Designing an antibody Fv against peroxiredoxin

The target is peroxiredoxin from Gammaproteobacteria: MQATIQWLGNKRFVGHTEYVEGEHSLIMDAPTQFGGKNSAPSPMEVVLAAAGTCASMDVTSILTQARQDIRDCKVLLTSERSKTPPTVFTAIHMHFDIYGKDLSEKQVDRALALTFEKYCSVSIMLAESGVTISWDYTLHQA

The starting Fv, with its heavy chain (HC) and light chain (LC) each numbered sequentially: VH: QVQLQESGPGLVKPSQTLSLTCSFSGFRYIYPKYSIGWIRQPSGKGLEWLAYIDRKEDESYNPSLKSRLTISKDTSKNQVSLKITSVTAADTAVYFCARSLSNYFLYWGQGTLVTVSS VL: DIQMTQSTSSLSASVGDRVTITCRASQRIDDDLAWYQQKPGKAVKLLIYYGDVLQSGVPSRFSGSGSGTDYTLTISSLQQEDFATYFCQQAYDEPPTFGQGTKLEIK

Backbone model:
Amino acid sequence: MQATIQWLGNKRFVGHTEYVEGEHSLIMDAPTQFGGKNSAPSPMEVVLAAAGTCASMDVTSILTQARQDIRDCKVLLTSERSKTPPTVFTAIHMHFDIYGKDLSEKQVDRALALTFEKYCSVSIMLAESGVTISWDYTLHQA
Amino acid sequence: QVQLQESGPGLVKPSQTLSLTCSFSGFRYIYPKYSIGWIRQPSGKGLEWLAYIDRKEDESYNPSLKSRLTISKDTSKNQVSLKITSVTAADTAVYFCARSLSNYFLYWGQGTLVTVSS
Amino acid sequence: DIQMTQSTSSLSASVGDRVTITCRASQRIDDDLAWYQQKPGKAVKLLIYYGDVLQSGVPSRFSGSGSGTDYTLTISSLQQEDFATYFCQQAYDEPPTFGQGTKLEIK
């Protein structure tokens, strides 16, 4: 896996990533109060979204493999950051809204346990660096 | 890194109360279904679960020992304590604490030997 | 209480051998089974949980299998560091209960 970052002026950058098959692009910027134009997510926002996406991929995949009729998964992430530089994440909370028909709470508990203990590489990497990660969920009939 | 360490008296006389402390650190995940559990192992024998306490301080005890067990949590010190009343030689064992989820014991301390002897 | 039985209390094997340790539950436990490794003077180590899921950091030569009441831990090519006592444990219901252990010894 590799990436190339190209400057577009001011605080705006394009990243090009290459992994298994082909190239993908992502724009990043900064908020206006930090000298950017707020035209794209900041790097820390991308990290936060990546953590939620990584966890959701694991939860949905594990539930599907467990024959659960999952129809949707929505995750709201909230975070705290250090008040002094470096202003790293200190805490991240993930609320999972999981939609499906006759979902087993036991299988959802298993999916979350496996996600955070074994499979979610972004969350595990953040937790090992000192980020406190918490989660909860609500099951919805769909 | 996740670390748990047991401490105890080493030697306890029969009929006294055995007090154990589990000190822990490095827990980066917060979820109500995580708990701290106590497990013991008499010399050359199998493992026996004793008690759990979770984040909400809900307690669970092994029914065979429930009348003698008390588990408690000191949130200010990241410590969990277990007390066993009216001890006998049968309570001689290595005592472990562990971080648990869904009745799985994910991370264990190194254990502390307690001998009940006159 | 669900009773867990490891019919073999000790096994002798050589480095490089394939080793199988069995565990039987007194009722169906829905794959809620763990395997642990214990070496003298060391913390107990989780190897397998949910019947067949390998814990992070455990070598891939370890695997879990089985269903219903009968479960198996397999070591595909025994290493010197694998000589230890192995316990199964049901996670299906409280109280969680352990098998009596199988001690794996050098032949």

All structures and outcomes here come from comparing computed predictions of the complex, not from measurement.

1. Problem: Consider HC Tyr34 to Pro, in CDR-H1. Does it raise, lower, or preserve predicted binding? Solution: It lowers it sharply. The tyrosine hydrogen-bonds to target Glu117 and rests against target Trp135. With proline, the Fv cannot be placed reliably on the target. Losing the ring and hydroxyl may be responsible, as may proline's constraint on the loop.

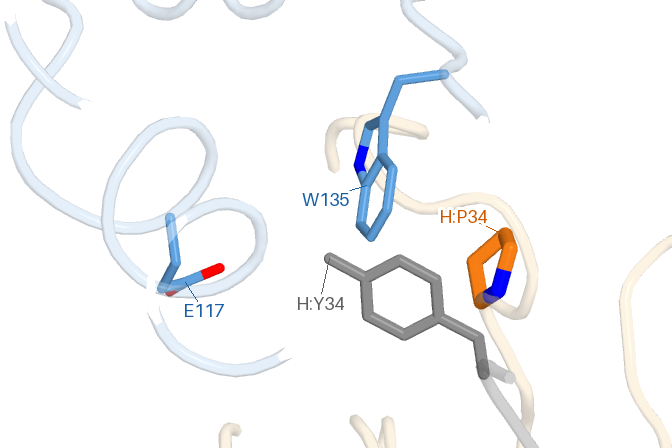
HC Tyr34 to Pro beside target Glu117 and Trp135, with the old side chain gray, the new one orange and target residues blue. These views use one predicted model apiece and draw its polar contacts as dashes; the description keeps to bonds found in a majority of the models.

2. Problem: Any predicted binding penalty from HC Lys33 to Leu, in CDR-H1? Solution: Yes, a large one. The lysine forms salt bridges with target Glu105 and Asp109, and the variant has no dependable docked structure. This acidic patch probably needs a positive partner, which leucine cannot supply.

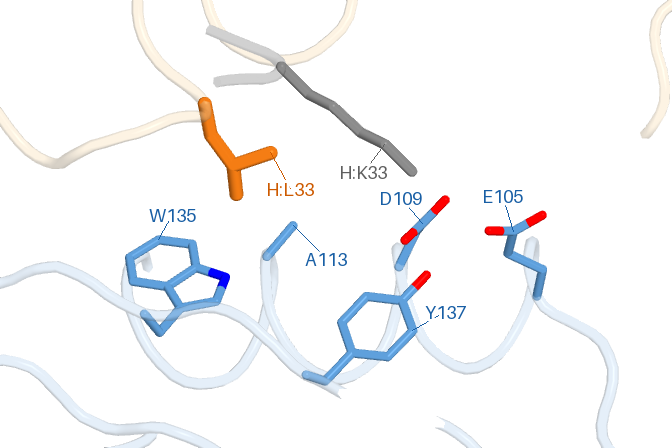
HC Lys33 to Leu near target Glu105 and Asp109.

3. Problem: Is the LC Tyr50 to Pro variant, in CDR-L2, predicted to bind worse than the current lead? Solution: Yes, far worse. The tyrosine lies against Arg110 and Leu114 on a target helix. With proline the binding mode becomes uncertain, perhaps because the broad ring is gone or the loop changes shape.

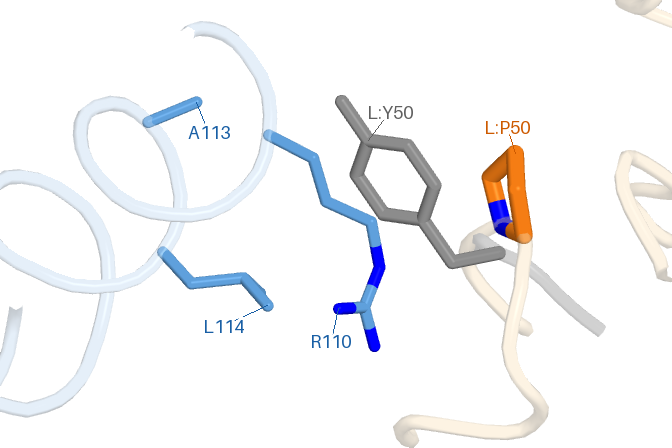
LC Tyr50 to Pro near target Arg110, Ala113 and Leu114.

4. Problem: Would LC Tyr50 to Ile with LC Leu54 to Tyr, both in CDR-L2, be a gain or a loss for predicted binding? Solution: A large loss. LC Leu54 hydrogen-bonds through its backbone to target Lys118, but the variant gives no trustworthy complex to compare. Both replacements of LC Tyr50 fare badly, suggesting that its ring matters, although the second mutation may contribute here.

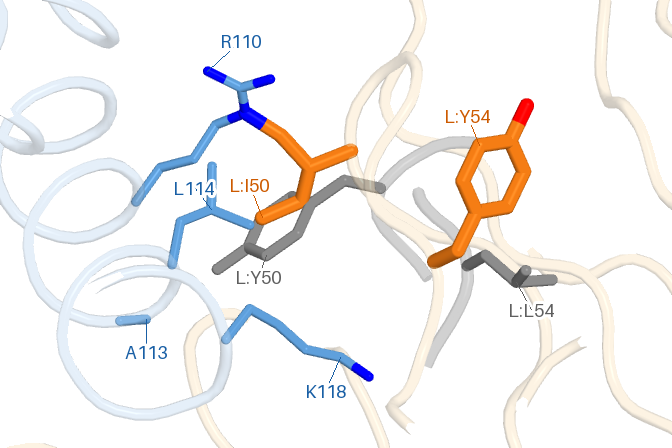
LC Tyr50 to Ile and LC Leu54 to Tyr near target Arg110, Leu114 and Lys118.

5. Problem: I need predicted binding at least as good as the current lead's. Does HC Tyr29 to Ile with HC Lys33 to Ser, both in CDR-H1, clear that bar? Solution: No, it falls far short. HC Tyr29 nestles among target Phe116, Ala127, Ile133 and Trp135 and hydrogen-bonds to the Phe116 backbone. Isoleucine keeps only the packing with target Phe116 and Ala127. Serine gives up the lysine's salt bridges, and HC Tyr34 loses touch with target Trp135. Either mutation could account for the drop.

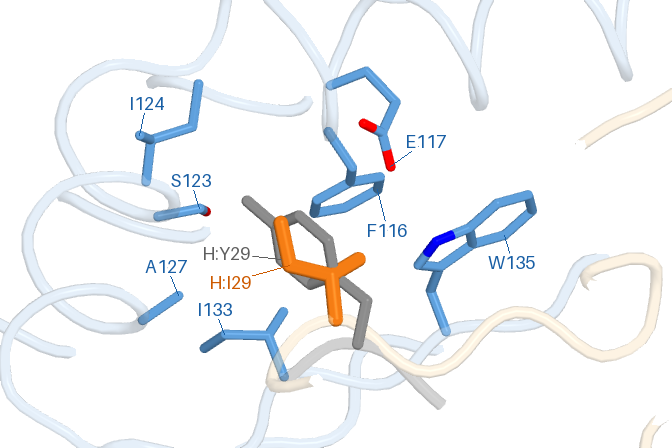
HC Tyr29 to Ile near target Phe116, Ala127, Ile133 and Trp135.

6. Problem: Consider HC Pro32 to Asn, in CDR-H1, with LC Val53 to Glu, in CDR-L2. Does the pair raise, lower, or preserve predicted binding? Solution: It raises it, and this variant becomes the current lead. The valine simply touches target Leu114 and Lys118. Glutamate stays against target Leu114, forms salt bridges with target Arg110 and Lys118, and both touches and hydrogen-bonds to target Tyr119. HC position 32 has no lasting target contact before or after. Charge matching is therefore the likelier explanation, though neither mutation is tested alone.

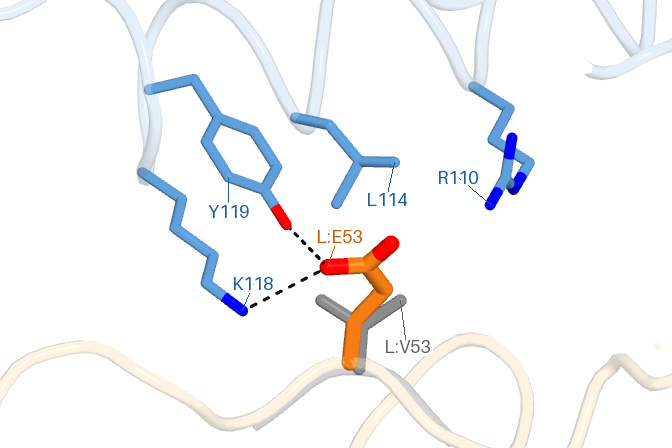
LC Val53 to Glu near target Arg110, Leu114, Lys118 and Tyr119.

7. Problem: Any predicted binding penalty from LC Ser56 to Arg, in CDR-L2? Solution: None; it is a bonus, and the mutation joins the current lead. Arginine keeps serine's hydrogen bond to the backbone of target Glu117, while also lying against target Ile124 and forming a salt bridge with target Glu128. Its length and positive charge appear to extend the interface.

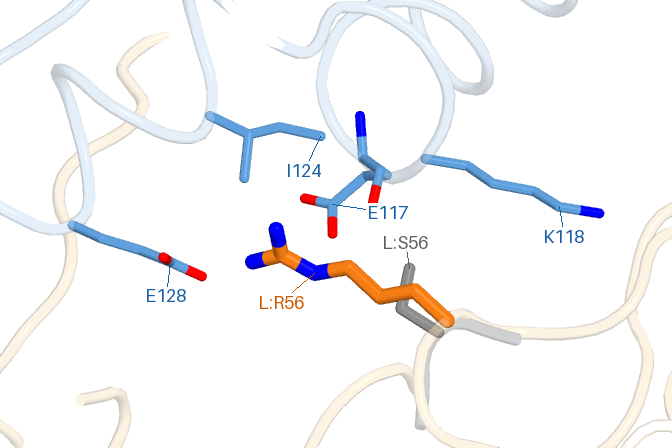
LC Ser56 to Arg near target Glu117, Ile124 and Glu128.

8. Problem: Is the LC Asp30 to Tyr variant, in CDR-L1, expected to bind worse than the current lead? Solution: Yes, it is worse. Aspartate forms a salt bridge with target Lys106, whereas tyrosine finds no stable partner. A neutral ring seems a poor exchange for that charge pair.

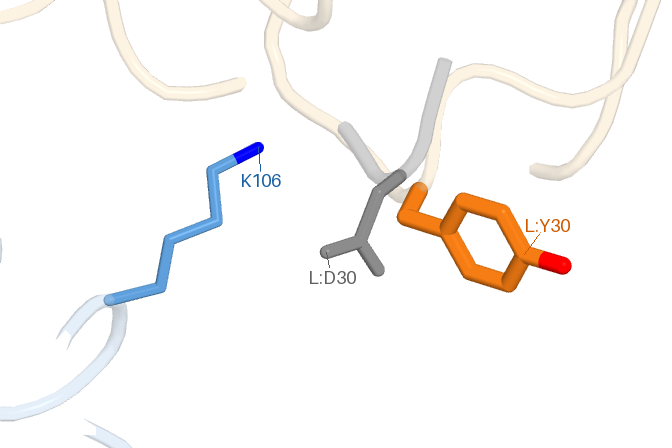
LC Asp30 to Tyr near target Lys106.

9. Problem: Would HC Tyr29 to Leu be a gain or a loss for modelled binding? Solution: A large loss. Leucine holds none of the tyrosine's contacts, and neighboring HC Arg28 lets go of target Ala127 and Gly130. HC Tyr34 gains some packing with target Glu117, which does not compensate. Hydrophobic character alone appears insufficient at HC position 29.

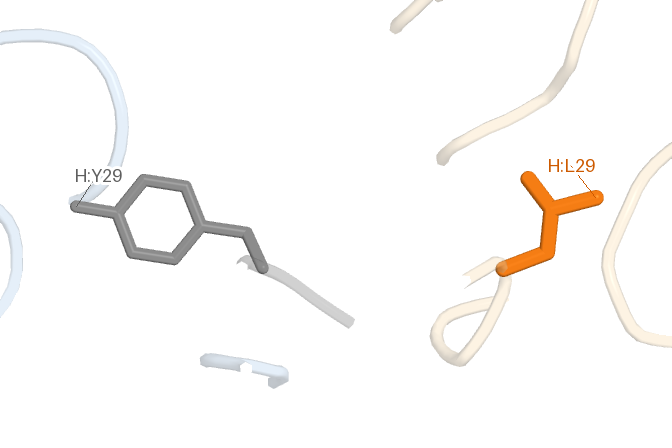
HC Tyr29 to Leu, with the old binder laid onto the new pose.

10. Problem: I need a variant predicted at least to match the current lead. Does HC Arg28 to Pro with HC Ile30 to Thr, both in CDR-H1, qualify? Solution: No, it misses by a wide margin. Both positions keep their backbone hydrogen bonds with Ile133 on a target strand. However, proline loses the packing and hydrogen bond with target Gly130. Threonine loses the packing with target Thr132 and Ser134 and the backbone bond with target Trp135. Pairing with this strand seems to need side-chain support, but the two effects cannot be separated.

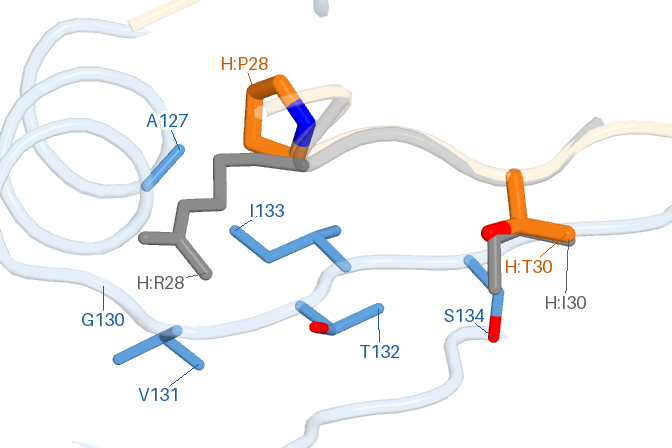
HC Arg28 to Pro and HC Ile30 to Thr near target Gly130, Thr132, Ile133 and Ser134.

11. Problem: Consider HC Tyr29 to Val. Does it raise, lower, or preserve computed binding? Solution: It lowers it. Valine touches only target Trp135, and HC Ile30 loses its backbone hydrogen bond to that residue. Like isoleucine and leucine, valine lacks tyrosine's reach and hydroxyl, which probably explains the decline. It is unclear why the smaller valine is tolerated better than leucine.

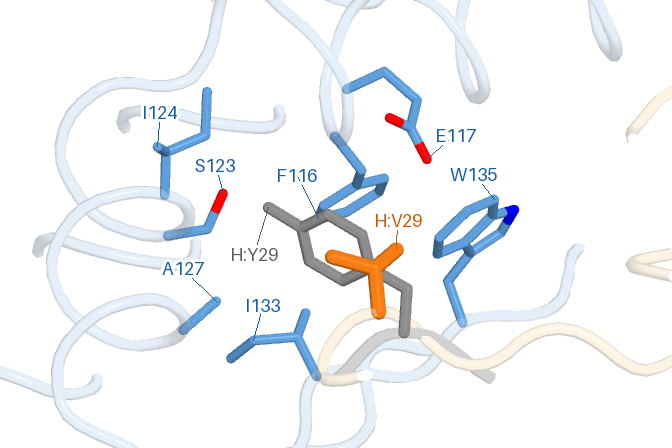
HC Tyr29 to Val near target Phe116, Ala127, Ile133 and Trp135.

12. Problem: Any predicted binding penalty from HC Tyr34 to Val with the framework mutation LC Tyr49 to Phe? Solution: Yes, a heavy one. Valine loses the contacts with target Glu117 and Trp135. Phenylalanine stays against target Leu114 and adds contact with target Glu117, as do HC Tyr107 and LC Gln55. Since proline also fares badly at HC position 34, losing that tyrosine is the likelier cause, though it is not isolated here.

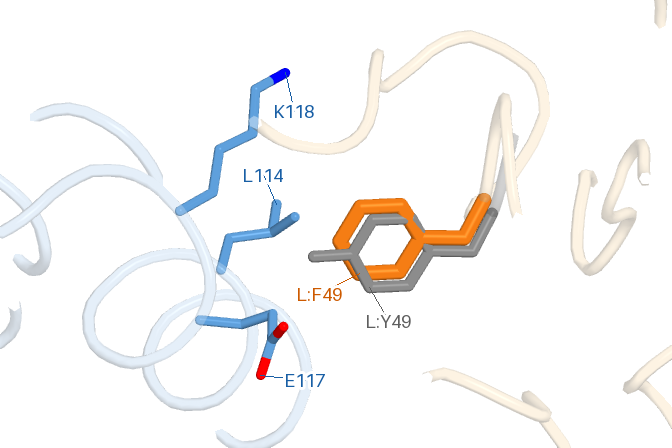
LC Tyr49 to Phe near target Leu114, Glu117 and Lys118.

13. Problem: Is the HC Ser102 to Leu variant, in CDR-H3, predicted to bind worse than the current lead? Solution: No, it is better, and it becomes the current lead. Serine makes no consistent target contact, while leucine settles against target Asp109. The larger side chain probably fills spare room, since even a charged residue offers carbon atoms to lean on.

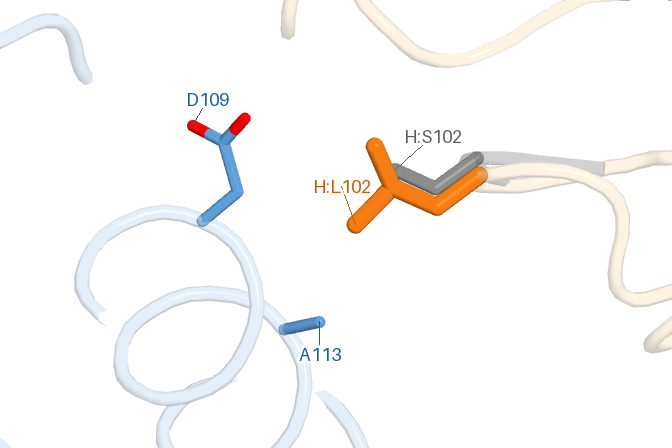
HC Ser102 to Leu near target Asp109 and Ala113.

14. Problem: Would HC Tyr29 to Thr with LC Arg56 to Asp be a gain or a loss for predicted binding? Solution: A loss. Threonine retains only the contact with target Trp135. Aspartate gives up the arginine's contacts and puts a negative charge near target Glu128, where repulsion is likely. HC Tyr107 also loses its hydrogen bond to target Glu117, while HC Tyr31 gains one to target Asp109. Both mutations plausibly contribute.

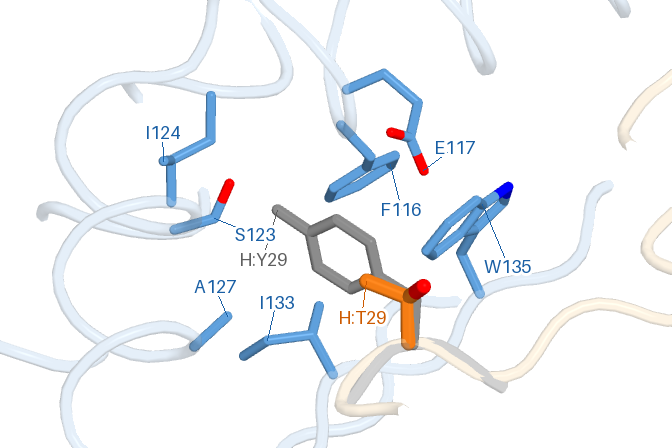
HC Tyr29 to Thr near target Phe116, Ala127, Ile133 and Trp135.

15. Problem: I need modelled binding at least as good as the current lead's. Does HC Leu102 to Arg with LC Tyr49 to Asp clear that bar? Solution: No, it falls far short. Arginine touches target Lys106 and Asp109, forming a salt bridge with the latter, to which HC Tyr31 also gains a hydrogen bond. Aspartate trades contact with target Leu114 for a salt bridge with target Lys118, and HC Leu106 parts from target Glu117. The contacts do not readily explain so large a drop, but the new charge pairs may not repay the lost packing and the cost of shedding water.

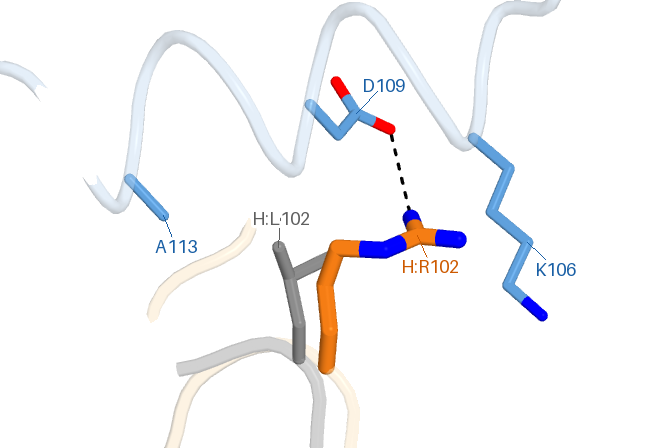
HC Leu102 to Arg near target Lys106, Asp109 and Ala113.

The best design overall carries HC Pro32 to Asn, HC Ser102 to Leu, LC Val53 to Glu and LC Ser56 to Arg. Its interface is modelled with confidence, and it is predicted to bind far better than the starting Fv: VH: QVQLQESGPGLVKPSQTLSLTCSFSGFRYIYNKYSIGWIRQPSGKGLEWLAYIDRKEDESYNPSLKSRLTISKDTSKNQVSLKITSVTAADTAVYFCARSLLNYFLYWGQGTLVTVSS VL: DIQMTQSTSSLSASVGDRVTITCRASQRIDDDLAWYQQKPGKAVKLLIYYGDELQRGVPSRFSGSGSGTDYTLTISSLQQEDFATYFCQQAYDEPPTFGQGTKLEIK

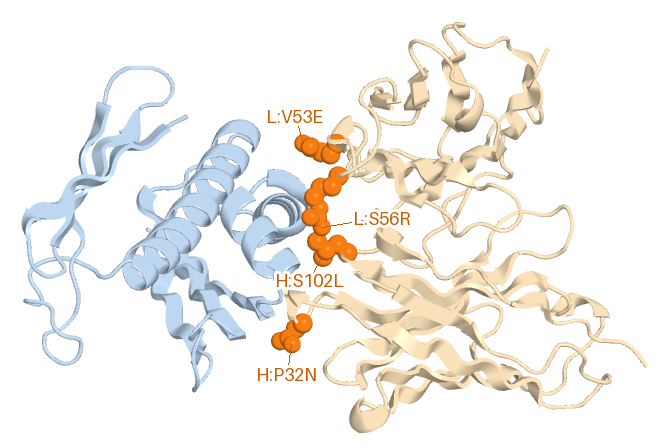
The whole final complex, with the target pale blue, the binder pale orange and side chains that differ from the start as orange spheres.

The predictions favor a CDR-H1 whose backbone pairs with the target strand at Ile133 and Trp135, supported by HC Arg28 and Ile30. They favor tyrosine at HC positions 29 and 34, where it supplies both ring packing and a hydrogen bond. Along the target's helical surface, they favor leucine at HC position 102 and retaining the rings of LC Tyr49 and Tyr50, although LC position 49 is never changed alone.

They also favor matched charges: HC Lys33 facing target Glu105 and Asp109, LC Asp30 facing target Lys106, LC Glu53 facing target Arg110 and Lys118, and LC Arg56 facing target Glu128. They disfavor replacing the contacting tyrosines with proline or other smaller residues, removing or reversing those charges, and giving up established packing merely to add salt bridges.